How do you get a small helical protein to hold a surface that mixes charged side chains, exposed backbone and scattered nonpolar patches? Polar groups have to give up water to pair across an interface, while nonpolar groups pay off only where their shapes fit. That is the problem at this site on an endolysin, an enzyme that breaks down bacterial cell walls.

The target sequence: METSNNGINLIKSFESLSLKAYPDPKTGGKPYTIGWGTTVYPSGMPVKATDVCTAVQAESYLKHDLARFEDDVMKAVRVPLSQYQFDALVSFFYNLGYSKVKDSTMLKMLNAGNYSGAADQLLRWVSPGSAVEKGLRRRREAERKLFLSC

The starting binder, 72 residues long: QRRARRLARERVRFIRKSIEEKGLTLKGAYRRWYSIYANRDDFNEEFNADLHRLFYKEIKAAFGDDFDFDDQ

Predicted structure:
Amino acid sequence: METSNNGINLIKSFESLSLKAYPDPKTGGKPYTIGWGTTVYPSGMPVKATDVCTAVQAESYLKHDLARFEDDVMKAVRVPLSQYQFDALVSFFYNLGYSKVKDSTMLKMLNAGNYSGAADQLLRWVSPGSAVEKGLRRRREAERKLFLSC
Amino acid sequence: QRRARRLARERVRFIRKSIEEKGLTLKGAYRRWYSIYANRDDFNEEFNADLHRLFYKEIKAAFGDDFDFDDQ
């Protein structure tokens, strides 16, 4: 399965676009990032400090970047997914990384056939009490809504 | 150095405001700041290193252990 425009637009709505490369906030340099969050181009080459791109290129890079997360979703989920459900989970895995969610109650419920319980479990992933909780809650709610759209 | 600290705090305030008002992720808010202001803050190598170090210090103070740009 590949992420549809519904999933792409969901991810974009909680990210922002940079047409110019920018340094990593931890290092002040490498890895450089461009577009919607790309650090390595589809060619395998790293983003360089002086690179620029177009909006069309940035979306192409995002779609390529999602391939790993799409694969992670397909390997982690052992029950059927609609396109809506797949898109929502790709956004979720993209934001958190598979290593954080692999032992989640969300995946346990989903793989037991409890789709609605899994959707509700997304709302637990909001870093409670943190400065980023409000933004994460908005994202989880949007992911849950998309998951339930079928 | 005082100027670098002021700019670092301005970045953190912008990032916090973007999260609160627009619902962006931390990475998304940082990217938005860069897309708008990067050309303004292109200083010499030594100043940029100080600005980065002070920025990272300020963002950890503001966001604590939840500050991790490696989270997707």
């Amino acid at each position: 399965m590949e992420t549809s425009n519904n999933g792409i637009n969901l991810i974009k709505s909680f990210e922002s676009l940079s047409l110019k490369a920018y340094p990593d906030p931890k290092t002040g340099g490498k890895p450089y990032t461009i577009g919607w969050g790309t650090t390595v181009y589809p060619s395998g080459m790293p983003v360089k400090a002086t690179d620029v791109c177009t909006a069309v290129q940035a979306e192409s890079y995002l779609k390529h970047d999602l391939a790993r997360f799409e694969d992670d979703v397909m390997k982690a989920v052992r029950v059927p997914l609609s396109q809506y459900q797949f898109d929502a989970l790709v956004s979720f895995f993209y934001n958190l990384g598979y290593s954080k969610v692999k032992d989640s109650t969300m995946l346990k419920m989903l793989n037991a056939g409890n789709y609605s319980g899994a959707a509700d479990q997304l709302l637990r992933w909001v870093s409670p009490g943190s400065a980023v909780e409000k933004g994460l809650r908005r994202r989880r709610e949007a992911e849950r809504k998309l998951f339930l759209s079928c | 150095q005082r100027r670098a600290r002021r700019l670092a705090r301005e970045r953190v305030r912008f990032i916090r405001k973007s999260i609160e008002e627009k619902g962006l992720t931390l990475k998304g808010a940082y990217r938005r700041w860069y897309s708008i202001y990067a050309n303004r803050d292109d200083f010499n190598e030594e100043f940029n290193a100080d600005l980065h170090r002070l920025f990272y210090k300020e963002i950890k103070a503001a966001f604590g252990d939840d500050f991790d740009f490696d989270d997707q």

All structures and binding effects here come from computer prediction, not from bench measurements. A script picks the mutations, and each trial is built on and compared with the best design so far, the incumbent. Target residues are always labelled as such; all others belong to the binder.

Trial 1 is Y34M, and the predicted strength of binding grows. Y34, in helix 2, packs against target Y22 and P23, and methionine keeps both partners. The contacts alone don't explain the gain, though a flexible nonpolar chain may settle against those rings more comfortably than tyrosine does. Y34M joins the incumbent.

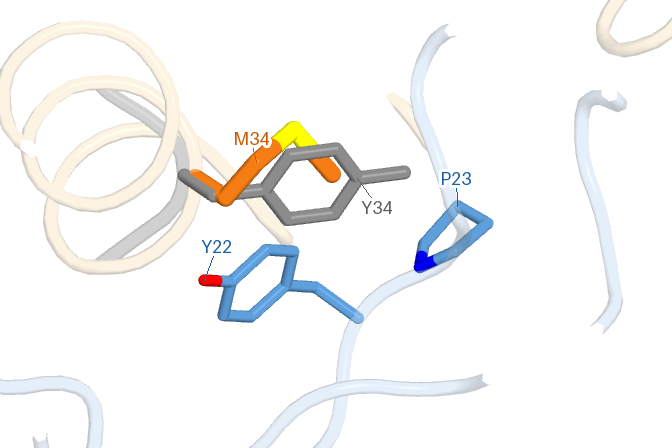
Y34M beside target Y22 and P23, with the old side chain gray, the new one orange and target residues blue. Each close-up shows one of several predicted models, with close polar atoms joined by dashes; a bond that most other predictions lack is treated as absent in the text.

Trial 2 is Y30F+D70F, and the predicted consequence for complex formation is a large loss. Y30, in helix 2, packs on target Y22 and P25 and hydrogen bonds to the backbone of target P23. D70, in the C-terminal tail, forms a salt bridge with target K26. The mutations remove both polar groups and the binder no longer docks convincingly, but this trial cannot divide the blame.

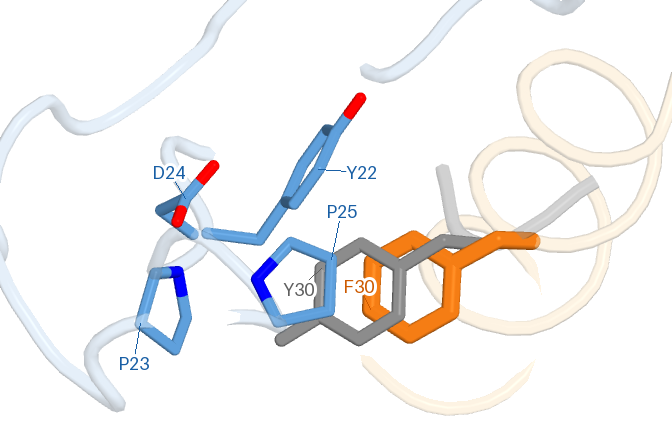
Y30F with target Y22, P23, D24 and P25.

Trial 3 puts L24F+S35N in the incumbent and shifts predicted binding sharply for the worse. L24, in the loop between helices 1 and 2, rests on target F14, while S35 in helix 2 touches target S18. Both replacements are larger, so crowding is conceivable, but there is no reliable model of the complex to check it against.

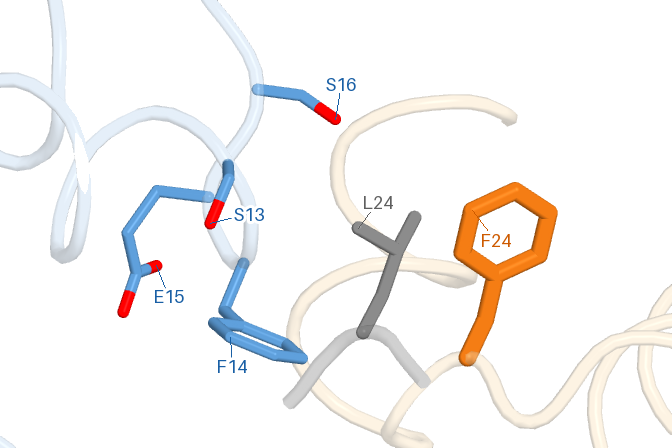
L24F near target S13, F14, E15 and S16.

For the G28N+M34F+Q72S variant in trial 4, predicted binding shrinks drastically. G28, in helix 2, hydrogen bonds through its backbone to target S16, a close approach that may leave little room for a side chain. M34F puts a rigid ring back by target Y22 and P23, and the terminal Q72 only grazes target N95 and L136. The placement becomes uncertain, and no single mutation can be held responsible.

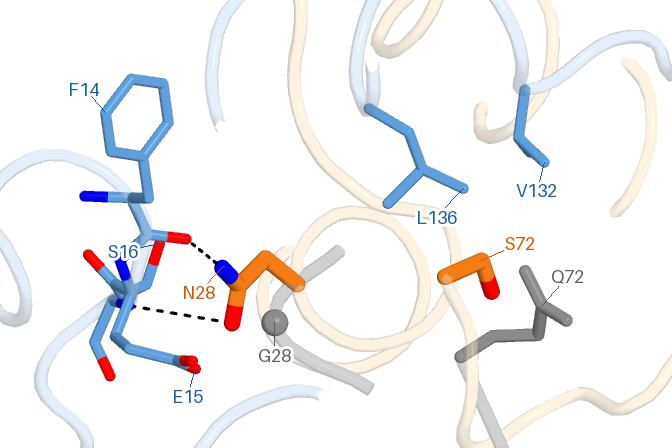
G28N and Q72S with target F14, E15, S16, V132 and L136.

Trial 5, R32Y+S35I+N39W, also brings a large predicted loss. All three positions lie along helix 2, where R32 brushes target S16, S35 packs on target S18 and N39 just reaches target K20. Bulky, greasy groups may suit this polar edge poorly, although without a trustworthy pose that remains a guess.

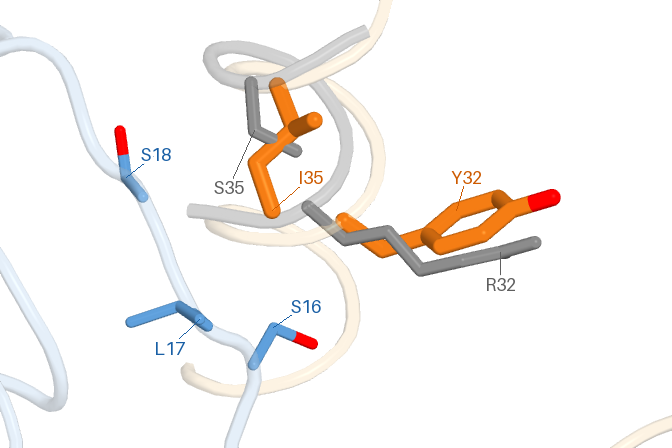
S35I and R32Y beside target S16, L17 and S18.

In trial 6, L24F+R32Y moves predicted binding strongly in the unfavorable direction. Aromatic rings replace the leucine on target F14 and the arginine near target S16, and again no dependable complex emerges. Each mutation has already appeared in a losing combination, so this pairing doesn't separate them.

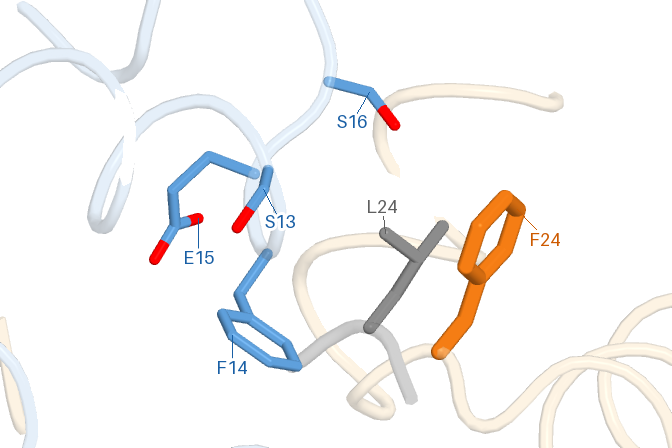
L24F alongside target S13, F14, E15 and S16.

With G64N in trial 7, the predicted strength of binding falls steeply. G64 sits in the loop after helix 3 and has no steady contact with the target, yet the variant has no well-defined bound position. The contacts offer no explanation. An indirect effect on how the tail is arranged is one possibility.

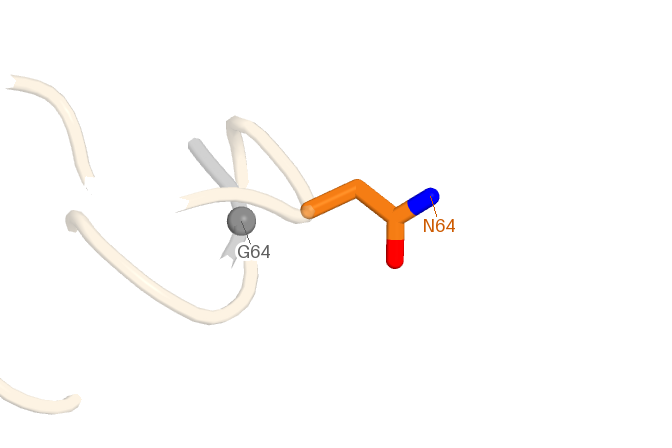
G64N, with no target residue close enough to be drawn.

Trial 8 is S35Q+D71S, and its computed effect on complex formation is a loss. Glutamine lengthens the side chain facing target S18, while serine removes the tail carboxylate that pairs with target K100. The docking is uncertain, and either change could matter. Every variant altering S35 has lost, but always with other mutations present.

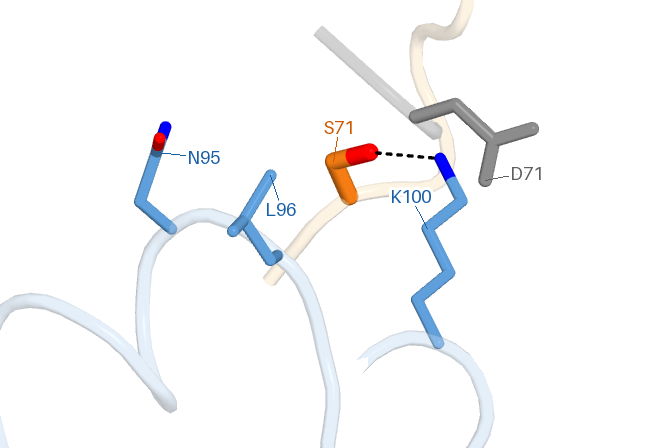
D71S near target N95, L96 and K100.

A49K, placed in the incumbent in trial 9, leaves predicted binding about where it was. Neither alanine nor lysine at this helix 3 position makes steady contact with the target. Elsewhere, E20 gains a salt bridge with target K134 and T25 packs on target R139, without a net benefit. The mutation is not kept.

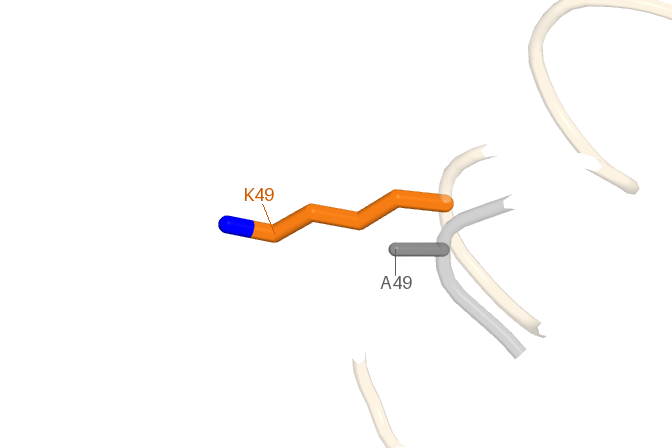
A49K, which has no target residue near enough to show.

For R31I in trial 10, predicted binding weakens greatly, and no credible pose remains. R31 reaches from helix 2 to form a salt bridge with target E15 and hydrogen bonds with target Y22 and the backbone of target S16 and W36. It also packs along target S16, L17, S18, Y22 and W36. Isoleucine is short, branched and unable to hydrogen bond through its side chain, so the likely cause is the loss of reach and polar partners together.

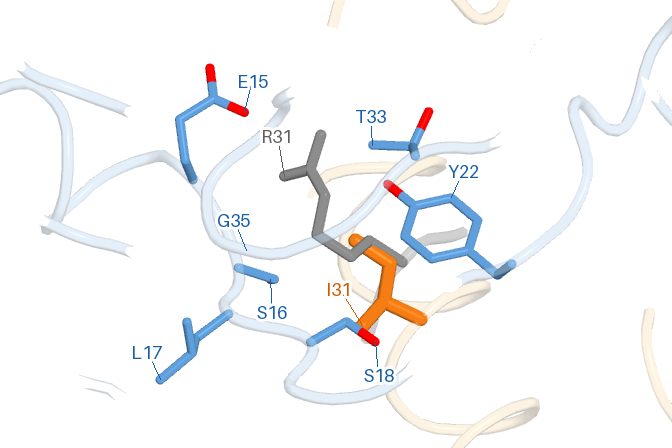
R31I among target E15, S16, L17, S18, Y22, T33 and G35.

Trial 11 tests D70F alone, and the predicted result is no real difference. The salt bridge to target K26 gives way to ring packing on target P25. The tail rearranges, with F69 moving from target P25 to target V132 and L136, and D71 switching from target K100 to target K26. These exchanges seem to cancel, and the incumbent stays. They also point to Y30F, alone or in combination, as the trouble in trial 2.

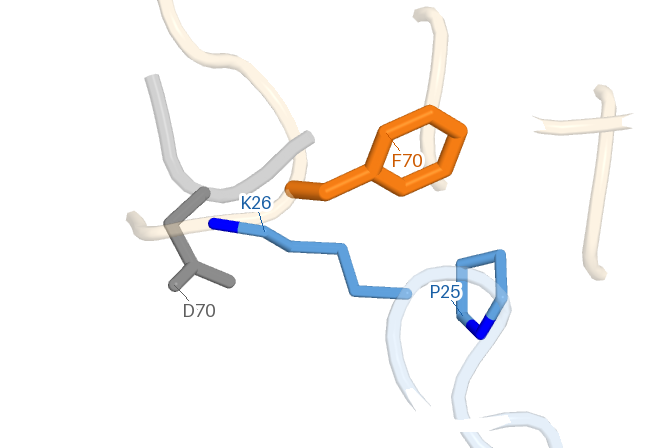
D70F beside target P25 and K26.

L24F on its own, in trial 12, shifts predicted binding heavily for the worse. Leucine's packing on target F14 is replaced by no dependable pose at all, suggesting that this incumbent cannot easily accommodate the ring. L24F would be enough to account for trials 3 and 6, so those say little about S35N or R32Y.

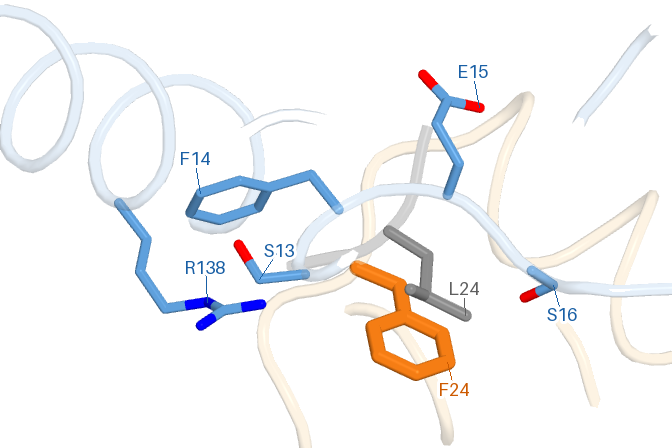
L24F with target S13, F14, E15, S16 and R138.

For E20N+T25S+D70F in trial 13, predicted binding strengthens. N20, in helix 1, retains the backbone hydrogen bond to target R138. Loop residue S25, like the threonine before it, pairs backbone to backbone with target F14 and hydrogen bonds to target E15. F70 trades the aspartate's salt bridge for packing on target P25 and K26, F55 joins it on target P25, and D71 lets go of target K100.

Better coverage of that proline is a plausible benefit. D70F was neutral alone, however, and the other two are not isolated, so the credit goes to the set. All three are carried forward.

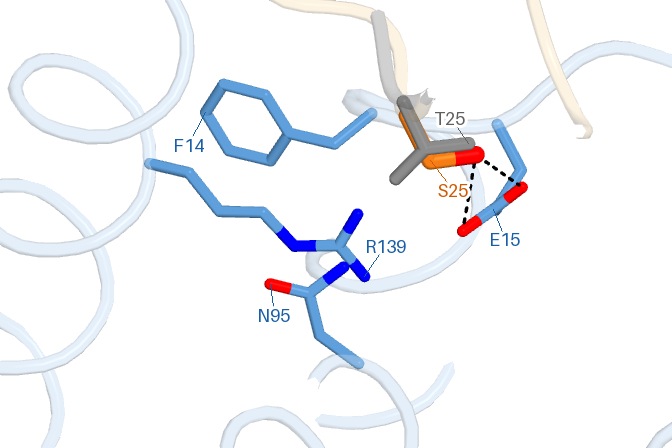
T25S with target F14, E15, N95 and R139.

Trial 14 is Y56L, and the predicted consequence is a gain. Y56, in helix 3, packs on target K26, whereas leucine only skims target P25 and K26. Meanwhile H52, a turn away, gains a hydrogen bond to the backbone of target T27. The smaller side chain may let the helix sit better against this loop, a reminder that more direct contact isn't always better. Y56L is kept.

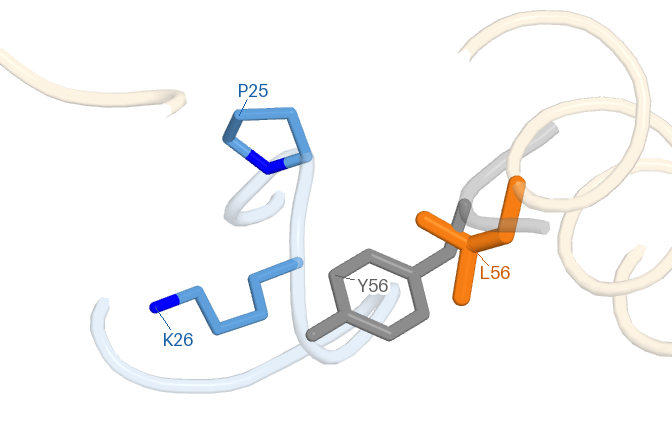
Y56L next to target P25 and K26.

Putting F63Y in the incumbent in trial 15 shifts predicted binding unfavorably. F63, at the end of helix 3, packs on target A131 and V132, and tyrosine holds only the valine. H52 loses its bond to target T27 and Q72 its packing on target G97, although D71 also moves away from the like charge of target E15. In this pose the added hydroxyl may disturb the fit without finding a partner.

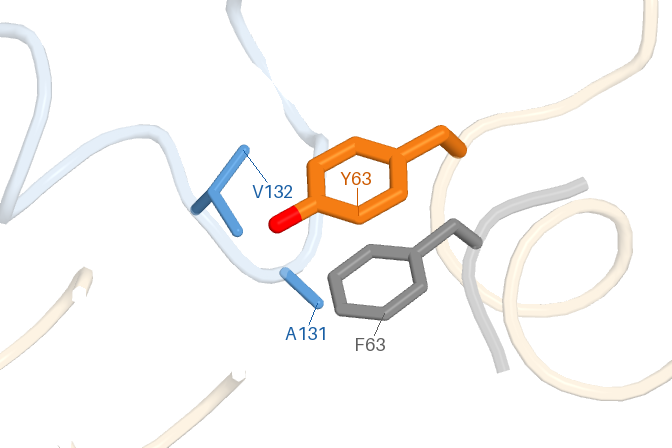
F63Y by target A131 and V132.

With R16V+F63Y in trial 16, the predicted strength of binding rises. R16, in helix 1, hardly reaches target A131, but valine packs on it, as does Y63. The pose shifts, and N20 now packs on target V132 and K134 and hydrogen bonds to the backbone of target G135. In exchange, Y30 loses its hydrogen bond to target P23, and R31 loses its salt bridge with target E15 and its bond to the backbone of target S16.

Since F63Y alone was harmful, R16V is what turns the result around, perhaps by letting helix 1 approach more closely. Whether valine needs the tyrosine is untested. Both enter the incumbent.

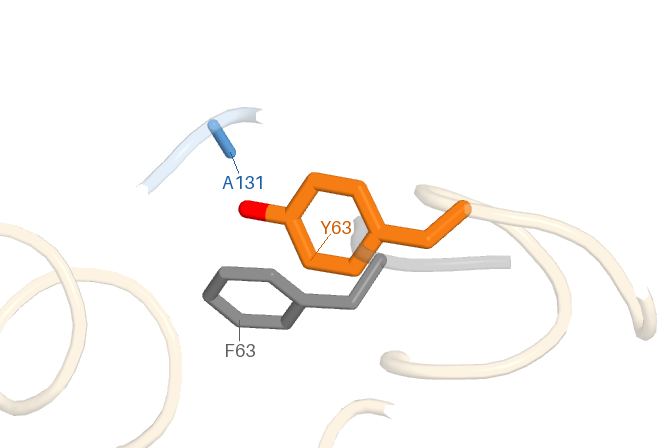
F63Y near target A131, with the old binder laid onto the new pose.

Trial 17, I19L+L24E+F67L, gives a large predicted loss and no reliable docking. I19 in helix 1 packs on target V132, the tail's F67 on target S130 and V132, and L24 on target F14. Putting a carboxylate against a phenyl ring is chemically unpromising, but both supports for target V132 change as well, so the cause stays unresolved.

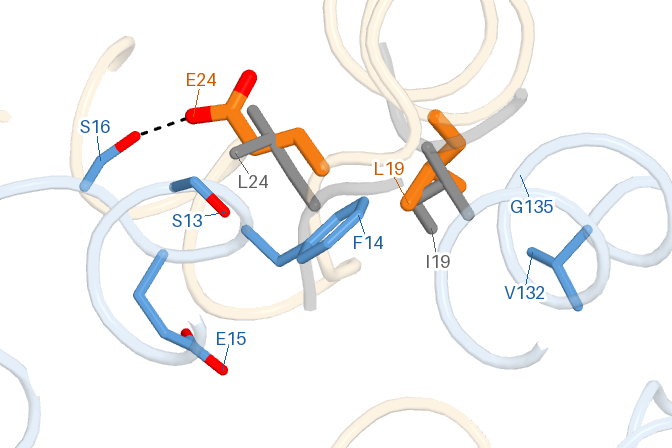
L24E and I19L with target S13, F14, E15, S16, V132 and G135.

In trial 18, L24F+G64N leaves predicted binding essentially unchanged. F24 packs on target F14 and E15, and N64 reaches target S130. Packing shifts elsewhere too: V16, F55 and L56 gain contacts while H52, Y63 and F67 lose some. Each mutation was very damaging alone in an earlier incumbent, so neither is forbidden outright. The altered binder may accommodate them, or they may compensate for each other. Neither is kept.

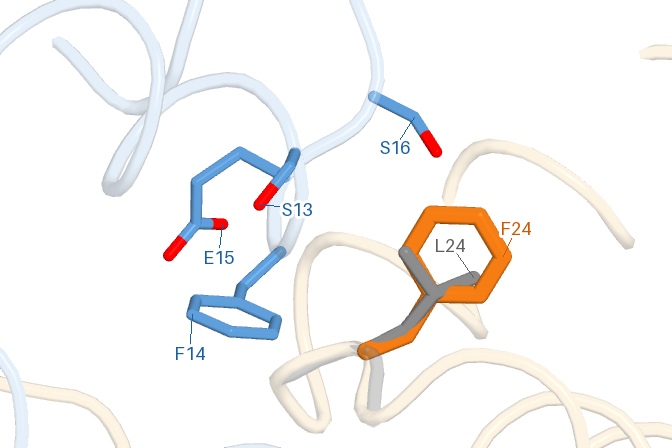
L24F against target S13, F14, E15 and S16.

For A49K+D68G in trial 19, predicted binding declines. K49 again has no steady target contact, and in the tail G68 just grazes target K100, where aspartate had no steady partner. Despite some new contacts, including a backbone bond from A62 to target A131, the binder loses N20's packing on target V132, a hydrogen bond from S25 to target F14, and H52's bond to target T27. A49K was neutral earlier, which makes a floppier tail a suspect, though D68G is never tested alone.

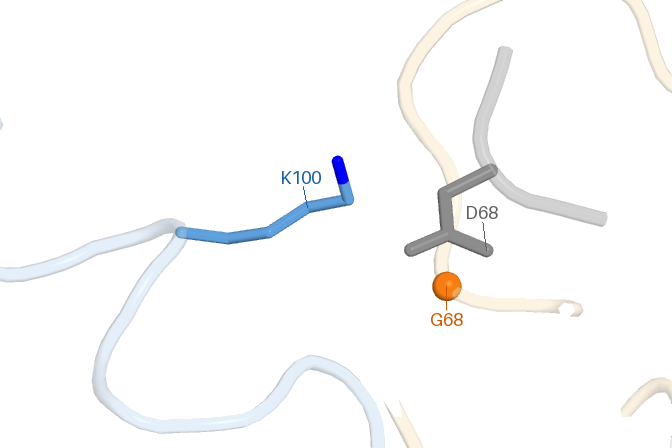
D68G near target K100, with the old binder superimposed on the new pose.

The best design overall is the one from trial 16, carrying R16V+E20N+T25S+Y34M+Y56L+F63Y+D70F. Its predicted binding is far better than the starting binder's, and its interface is modelled with confidence.

Its sequence: QRRARRLARERVRFIVKSINEKGLSLKGAYRRWMSIYANRDDFNEEFNADLHRLFLKEIKAAYGDDFDFFDQ

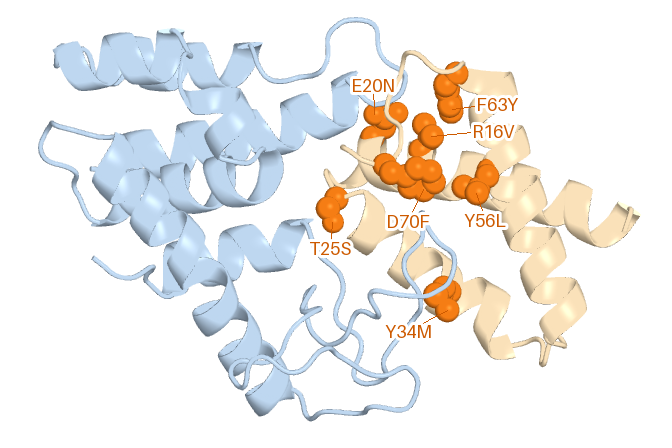
The whole final complex, with the target pale blue, the binder pale orange and the side chains that differ from the start as orange spheres.

So what does this target want? Along target F14 to S18, the predictions favor a close, largely polar fit, with S25 and G28 making backbone hydrogen bonds and a long polar side chain at position 31. Arginine there ends up bonded to target S18 and packed on target Y22, so its reach may matter more than its original salt bridge. Leucine at 24 is the dependable nonpolar partner for target F14.

Around target Y22 to G28, the predictions favor nonpolar cover for the rings from Y30, M34 and F70, with H52 bonding to the loop's backbone and leucine preferred over tyrosine at 56. Near target A131 and V132, they favor compact V16, with I19, Y63 and F67 completing the packing and N20 bonding to exposed backbone. D71 pairs with target K100 in the final model, though that bridge comes and goes.

The changes to avoid, on these predictions, are a short hydrophobic residue at 31 and tyrosine at 63 without the accompanying valine. Phenylalanine at 24 and asparagine at 64 are at best neutral. Removing the Y30 hydroxyl, enlarging G28 or S35, charging position 24 and putting glycine at 68 all deserve caution, but that evidence comes only from combinations. Any mutation is worth retesting once its neighbors or the pose have changed.